# Fitting a minibinder to a carboxymuconolactone decarboxylase-like domain

The site on this bacterial carboxymuconolactone decarboxylase-like domain-containing protein poses a mixed chemical problem. Long, positively charged side chains lie beside nonpolar groups and exposed backbone, so a binder must bury greasy surface without stranding charges or hydrogen-bonding groups. Here a 70-residue minibinder meets the site with two helices. All structures and effects below are predictions from a structural model, unverified by experiment.

Target sequence: MVQFTVHDETTAPEEARPQLEGGKRRLGFVSTLNGVMAESPELLAGYNALAEQFGKSSLSGPSKHVVWITTSVVNGCEYCVAAHSTIALKSGVDEETVQALRAGKPVSDNALEAVRRFTERVVTDRGWVDDQEVEEFLAAGHTRRQVLDVILGVGMKTLSNYTNHIAHTPLDPAWQAQEWKRDTVS

Starting binder: MTLREKIEETAEFIDLNFGLAEDMLKVLAKAVKEGDNENARKTAEYLIENRATVAENFEELAELIEEEAQ

This is the structural model for those sequences.
Amino acid sequence: MVQFTVHDETTAPEEARPQLEGGKRRLGFVSTLNGVMAESPELLAGYNALAEQFGKSSLSGPSKHVVWITTSVVNGCEYCVAAHSTIALKSGVDEETVQALRAGKPVSDNALEAVRRFTERVVTDRGWVDDQEVEEFLAAGHTRRQVLDVILGVGMKTLSNYTNHIAHTPLDPAWQAQEWKRDTVS
Amino acid sequence: MTLREKIEETAEFIDLNFGLAEDMLKVLAKAVKEGDNENARKTAEYLIENRATVAENFEELAELIEEEAQ
């Protein structure tokens, strides 16, 4: 198995250290994901830039969590499902919604379900989404801007999902309460 | 970002970090009870870093509030 260093502020390339400090300010620690990404200062900086822009996007707070968790469930990223389940719960997303997302099942809120379904299609079909699916997303009360905002979040999470798959990123203690195993969806 | 927006963001980071610490305390208690000393040590190290960061965020929040008052 090829090994990747989990960097911290003292071991990382100098160019990556400001980005590690930024993540630490947000989370309270340097996550193992950011530590792995820091081997490529450009990957870490790009990931954080996408995260910042997605955070400013027009999607509602709960919708942003739906995009993050759904992308990660479809890609089978155990690390990201655990991390984003934890963050969603602490941000006020109800447990029923988080559990439905983790199981790949419809959520009860119609606007959030439209985000879940559309995100799932975008990831599964690598962007080749039928016009009907786009029309249904819009009809659920979302906008063309929000179509593009979903793509932004999918791109962001794909960077972390692929990093974790290749590097076998260790799960931080902060995420252990929400541990998730791929192929647990019934 | 405006000064008011920085204040609100810093407060949100503090709130999230207390929530994450709450979960990590449960992880720590479980690891200690089960004799999983490696996970207990690792979790304690995460909590130390979390507490130091929250302290810095409180200092920043106080500075931002003082700046706004001028």

Each variant carries replacements in the binder and is compared with the parent sequence, the best design up to that point.

## 1. What do F13E, N17H and M24F do in the first helix?

Predicted affinity falls sharply. In the parent sequence, Phe13 rests on target Arg25 and Arg26, Asn17 hydrogen-bonds to the target backbone at Arg26 and Gly28, and Met24 touches target Phe29 and Ala174. The model cannot place the variant reliably, so its contacts offer no explanation.

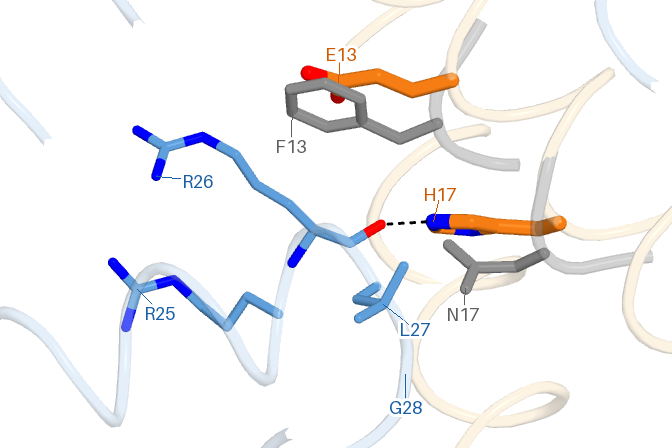
N17H and F13E near target Arg25, Arg26, Leu27 and Gly28, with old side chains gray, new ones orange and target residues blue. Only one of the repeated predictions is pictured each time, with dashes for its possible hydrogen bonds; some don't hold up in repeat predictions, and the text doesn't count them.

## 2. How does the binder fare with G19Q, D23N and Y46H?

It scores below the parent sequence. Gln19 adds packing against target Lys90, but Asn23 trades a salt bridge to that lysine for hydrogen bonds to it and the target's Ala174 backbone. His46 keeps the tyrosine's packing while losing its hydrogen bond to target Asp172. Either polar loss could contribute.

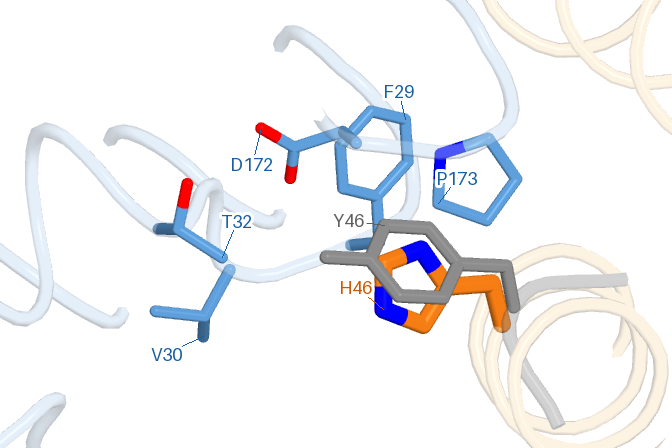
Y46H beside target Phe29, Asp172 and Pro173.

## 3. What follows from shortening two side chains with L16A and D23S?

The pair is predicted to destabilize the complex. Ala16 gives up the leucine's marginal target contacts, and Ser23 offers target Lys90 a neutral hydrogen bond in place of a salt bridge. Binder Asn17 also loses its bond to the target's Arg26 backbone, so the cost may be spread out.

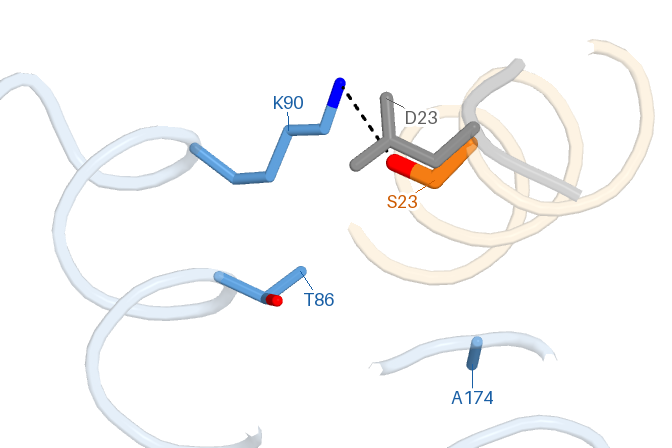
D23S near target Thr86, Lys90 and Ala174.

## 4. What about F13G, N39G and T53S?

Predicted affinity falls. The glycines abandon packing on target Arg25 and Arg26 and a hydrogen bond to target Gln176; glycine also tends to loosen helices. In the second helix, Ser53 gains a bond to the target's Lys24 backbone but loses the threonine's contact with target Arg25.

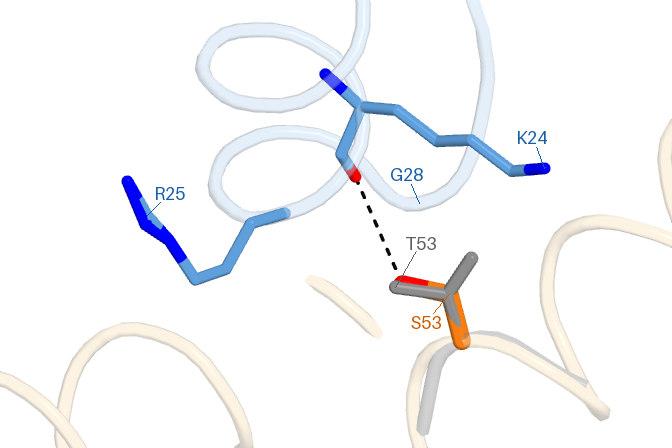
T53S beside target Lys24, Arg25 and Gly28.

## 5. How do E49Y and E60D affect the second helix?

This variant scores far below the parent sequence. Glu49 packs on target Phe29, pairs with target Lys24 and hydrogen-bonds to the target's Val30 backbone, whereas Tyr49 only grazes target Gly28. The ring may be too bulky here. The shorter Asp60 also loses a salt bridge to target Arg25.

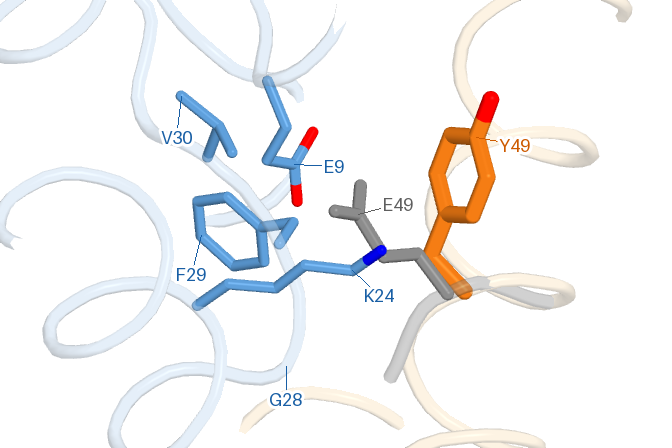
E49Y near target Glu9, Lys24, Gly28, Phe29 and Val30.

## 6. What comes of pairing G19S with E49Q?

Predicted affinity rises, and the variant becomes the parent sequence. Ser19 retains the glycine's backbone hydrogen bond to target Lys90 and adds side-chain bonding and packing. Gln49 keeps the contacts with target Phe29 and Val30. It gives up the salt bridge to target Lys24 but no longer holds a negative charge near target Glu9, plausibly a worthwhile exchange. Either replacement could account for the gain.

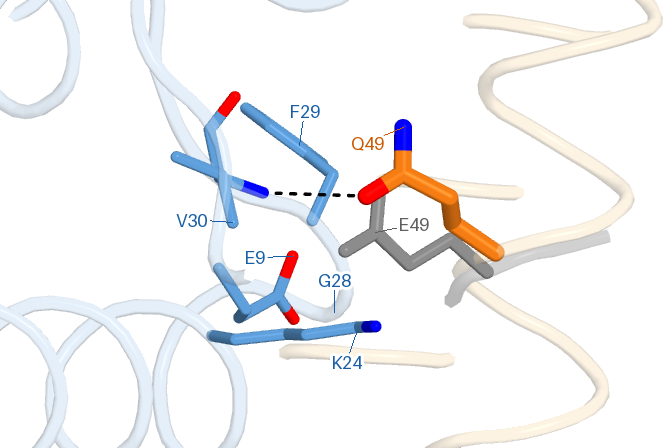
E49Q near target Glu9, Lys24, Phe29 and Val30.

## 7. What happens with two glutamines, F13Q and N39Q?

They are predicted to destabilize the complex. Gln39 preserves the hydrogen bond to target Gln176. Gln13 bonds to the target's Arg26 backbone but leaves target Arg25, while binder Asn17 loses its own bond to Arg26. The new hydrogen bond may simply displace an existing one.

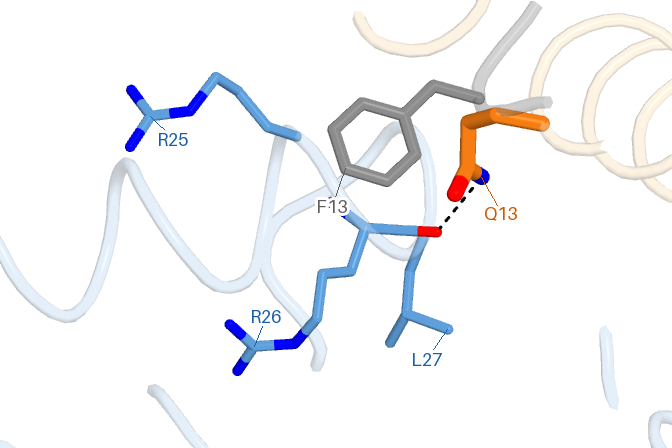
F13Q beside target Arg25, Arg26 and Leu27.

## 8. Where do F13D, N39H and K42E leave the design?

It scores about level with the parent sequence, which is retained. Asp13 packs only on target Arg26, His39 still bonds to target Gln176, and Glu42 drops the lysine's contact with target Pro173. Added negative charge near a positive site might offset the lost packing, although no new salt bridge appears.

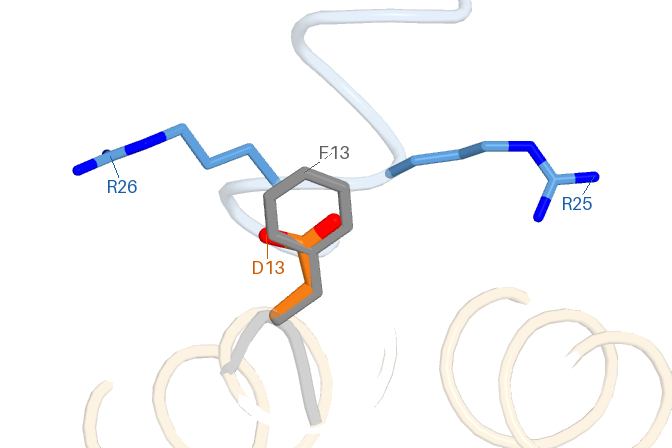
F13D beside target Arg25 and Arg26.

## 9. What is the effect of E34A, K42T and N50V?

They are predicted to stabilize the complex, and all three enter the parent sequence. Val50 keeps the asparagine's backbone-to-backbone hydrogen bond with target Gly28 and adds packing there, while binder Thr53 gains a bond to the same glycine. With no side chain, glycine lets a compact nonpolar group approach closely. Position 34 has no lasting target contact before or after, and Thr42 only brushes target Pro173. Valine is thus a plausible, though untested, source of the gain.

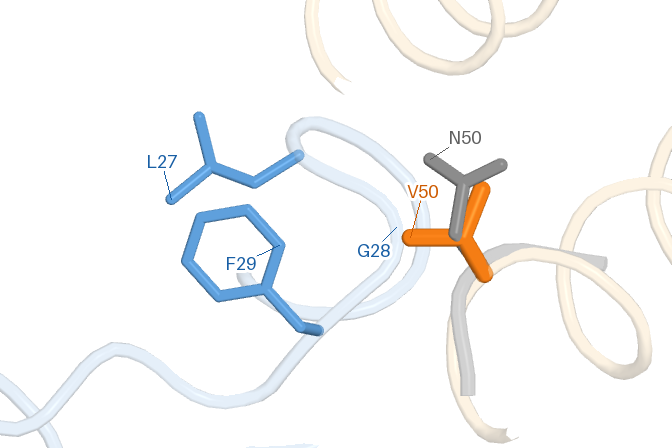
N50V against target Leu27, Gly28 and Phe29.

## 10. How does the design respond to S19A, L20M and N39D?

Its predicted affinity falls. Ala19 lacks the hydroxyl that bonds to target Lys90, and Asp39 loses the link to target Gln176. Met20 stays on target Lys90 and Trp175 but exchanges Leu27 for Phe29, suggesting that an unbranched chain fills this space differently from leucine.

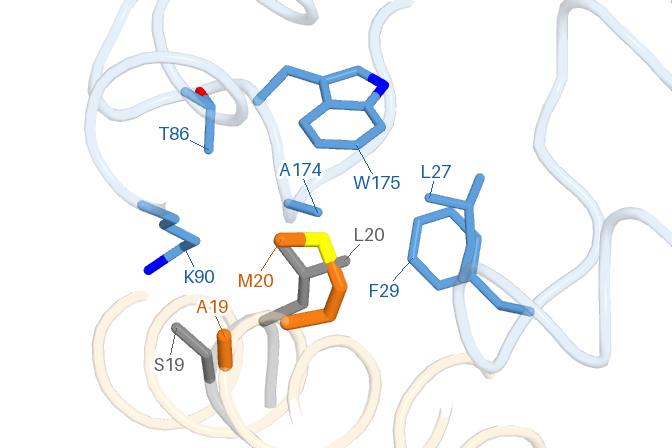
L20M and S19A near target Leu27, Phe29, Lys90 and Trp175.

## 11. What do L16G, S19D and N39G bring?

Predicted affinity falls steeply. Gly16 loses packing on target Arg26, Gly39 loses the bond to target Gln176, and both may weaken their helices. Despite its charge, Asp19 forms no salt bridge with target Lys90 and lacks the serine's side-chain hydrogen bond.

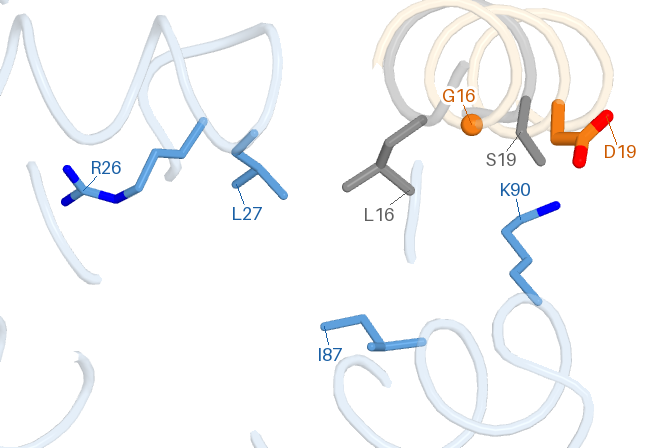
S19D and L16G near target Arg26, Leu27, Ile87 and Lys90.

## 12. How do D23Y, N39R and E60V compare?

Predicted affinity is essentially unchanged, and the parent sequence stays. Tyr23 packs on target Thr86 instead of pairing with target Lys90. That lysine loses its bonds to binder Ser19 but gains a salt bridge with binder Asp15, which may compensate. Arg39 still bonds to target Gln176, and position 60 remains peripheral.

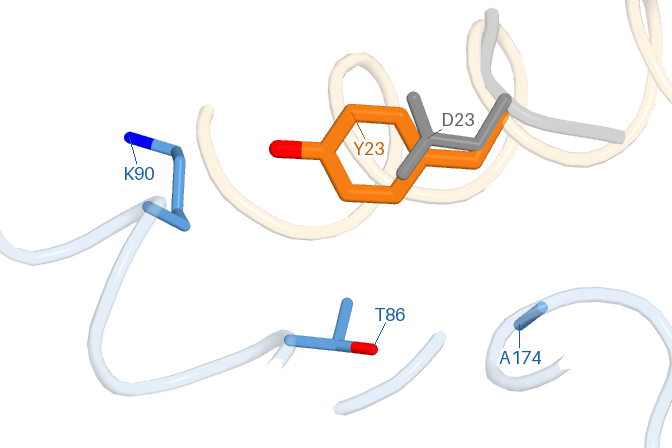
D23Y near target Thr86, Lys90 and Ala174.

## 13. What results from F13Q, N17I and S19D?

The variant scores below the parent sequence. Ile17 packs along target Arg26, Leu27 and Gly28 but cannot reproduce the asparagine's hydrogen bonds to the target's Arg25 and Arg26 backbone, possibly leaving polar groups unsatisfied. Gln13 makes only glancing contact with those arginines, and Asp19 again lacks a side-chain bond to target Lys90.

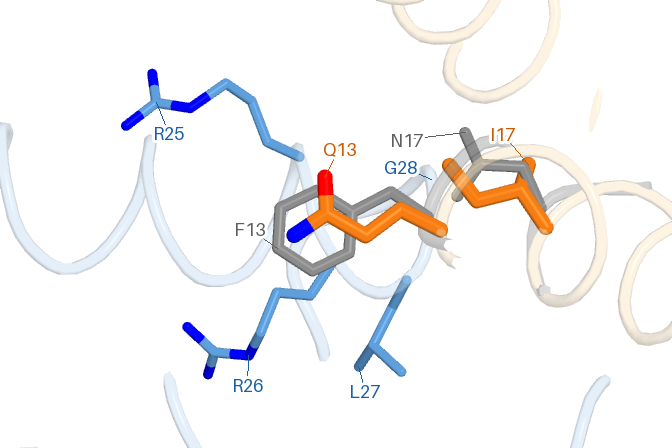
N17I and F13Q beside target Arg25, Arg26, Leu27 and Gly28.

## 14. What changes with S19R, L20A and T43V?

The complex is predicted to be strongly destabilized. Ala20 loses the leucine's packing on target Leu27, Lys90 and Trp175, probably leaving a gap. Arg19 scarcely meets target Lys90, whose charge may repel it. Val43 sits on target Pro173 just as the similarly shaped threonine does.

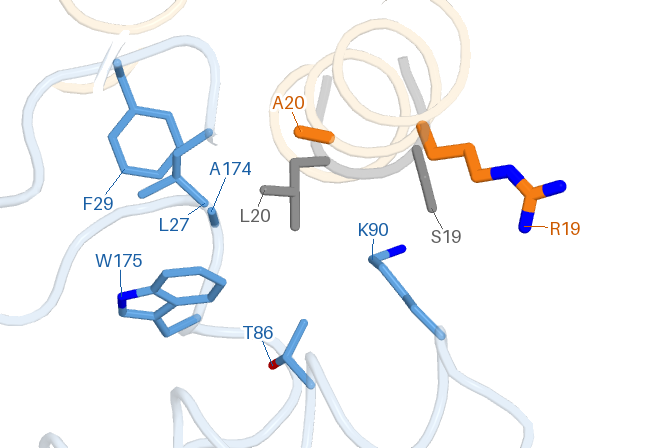
L20A and S19R near target Leu27, Phe29, Lys90 and Trp175.

## 15. What if T53I and E60L make the second helix more nonpolar?

The design scores far below the parent sequence. Ile53 packs on target Lys24 and Gly28, but loses the threonine's hydrogen bond to the Gly28 backbone and its contact with target Arg25. Binder Thr10 and Asn17 lose their bonds to Arg25 too. Position 60 has little contact to give up, so isoleucine is the likelier cause.

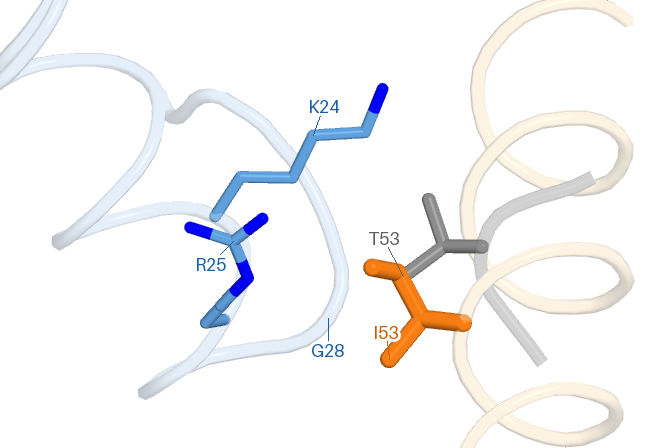
T53I beside target Lys24, Arg25 and Gly28.

## 16. How do L20S and M24L play out?

Predicted affinity falls. Ser20 bonds to the target's Leu27 backbone and touches target Phe29, but forfeits packing on target Leu27, Lys90 and Trp175. Leu24 keeps target Pro173 and Ala174 while losing the methionine's reach to Phe29. The added hydrogen bond seems poor compensation for this nonpolar contact.

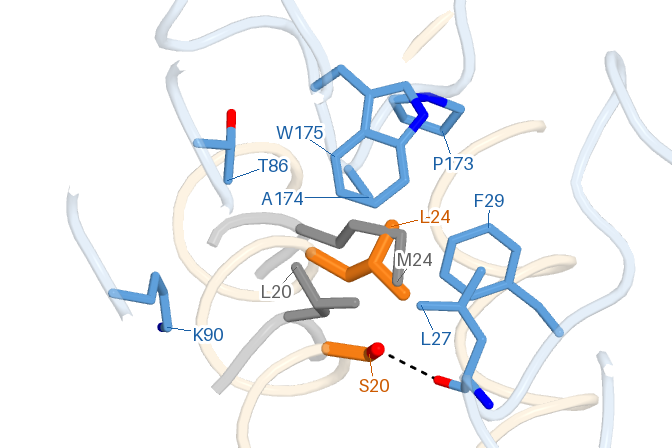
L20S and M24L near target Leu27, Phe29, Pro173, Ala174 and Trp175.

## 17. What does N39R do together with V50Q?

The variant scores below the parent sequence. Gln50 keeps the valine's contacts with target Gly28, adding packing on target Phe29 and a bond to the target's Leu27 backbone. However, binder Asn17 loses its bonds to target Arg25 and Arg26, and Arg39 hardly reaches target Gln176. The longer glutamine may disturb the neighboring hydrogen bonds.

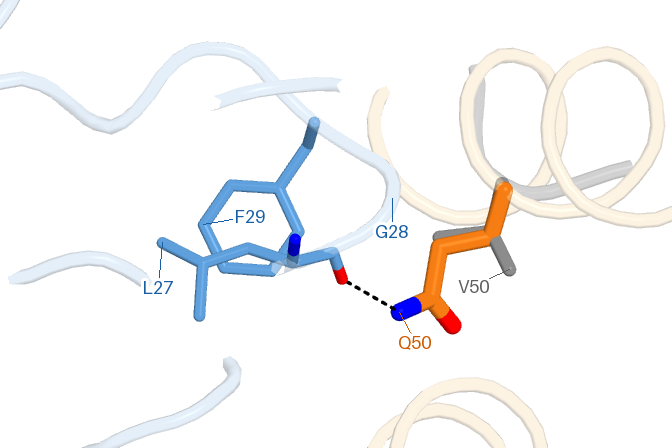
V50Q against target Leu27, Gly28 and Phe29.

## 18. What is the outcome of N17M and Y46R?

They are predicted to destabilize the complex severely. Met17 touches target Leu27 in place of the asparagine's hydrogen bonds to the target backbone. Arg46 forms a salt bridge with target Asp172 and stays on target Phe29, but lacks the tyrosine's packing on Asp172 and Pro173. A flexible charged chain is probably a poor substitute for a ring here.

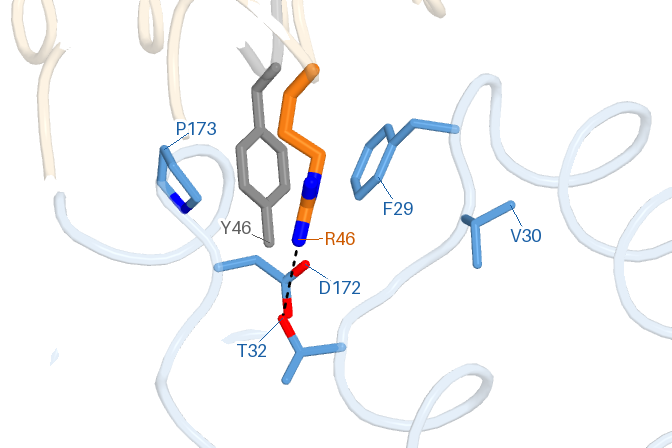
Y46R beside target Phe29, Asp172 and Pro173.

## What does this target want from a binder?

The best design is variant 9, which scores above the starting binder and carries G19S, E34A, K42T, E49Q and N50V.

Final binder: MTLREKIEETAEFIDLNFSLAEDMLKVLAKAVKAGDNENARTTAEYLIQVRATVAENFEELAELIEEEAQ

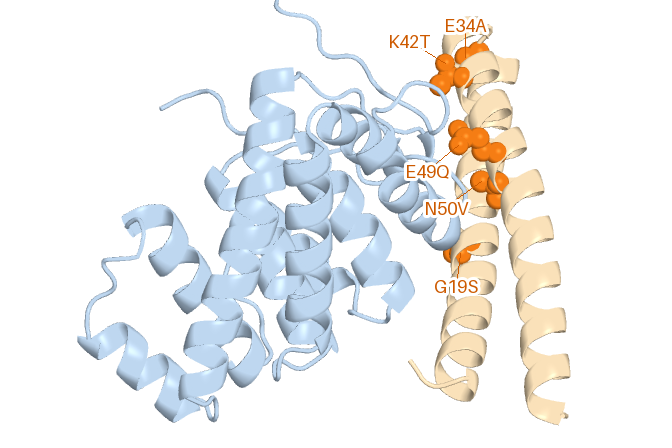
The final complex, with the target pale blue, the binder pale orange and side chains that differ from the start as orange spheres.

Because replacements always come in groups, individual preferences are inferences. Along the target backbone from Arg25 to Val30, the predictions favor hydrogen bonds from binder Asn17, Thr53 and a neutral Gln49, with compact Val50 against target Gly28. For the nonpolar patch, they favor Leu20 on target Leu27 and Trp175, Met24 reaching target Phe29, and Tyr46 covering target Phe29 and Pro173 while bonding to target Asp172. Target Lys90 appears best served by a small hydroxyl at binder position 19 and a nearby carboxylate, such as Asp23.

Binder positions 13, 23, 39, 42 and 60 allow some replacements without a net predicted loss. The predictions disfavor nonpolar side chains at 17 or 53, small ones at 16 or 20, charges at 19, a bulky ring at 49, and glycine within the contacting helices.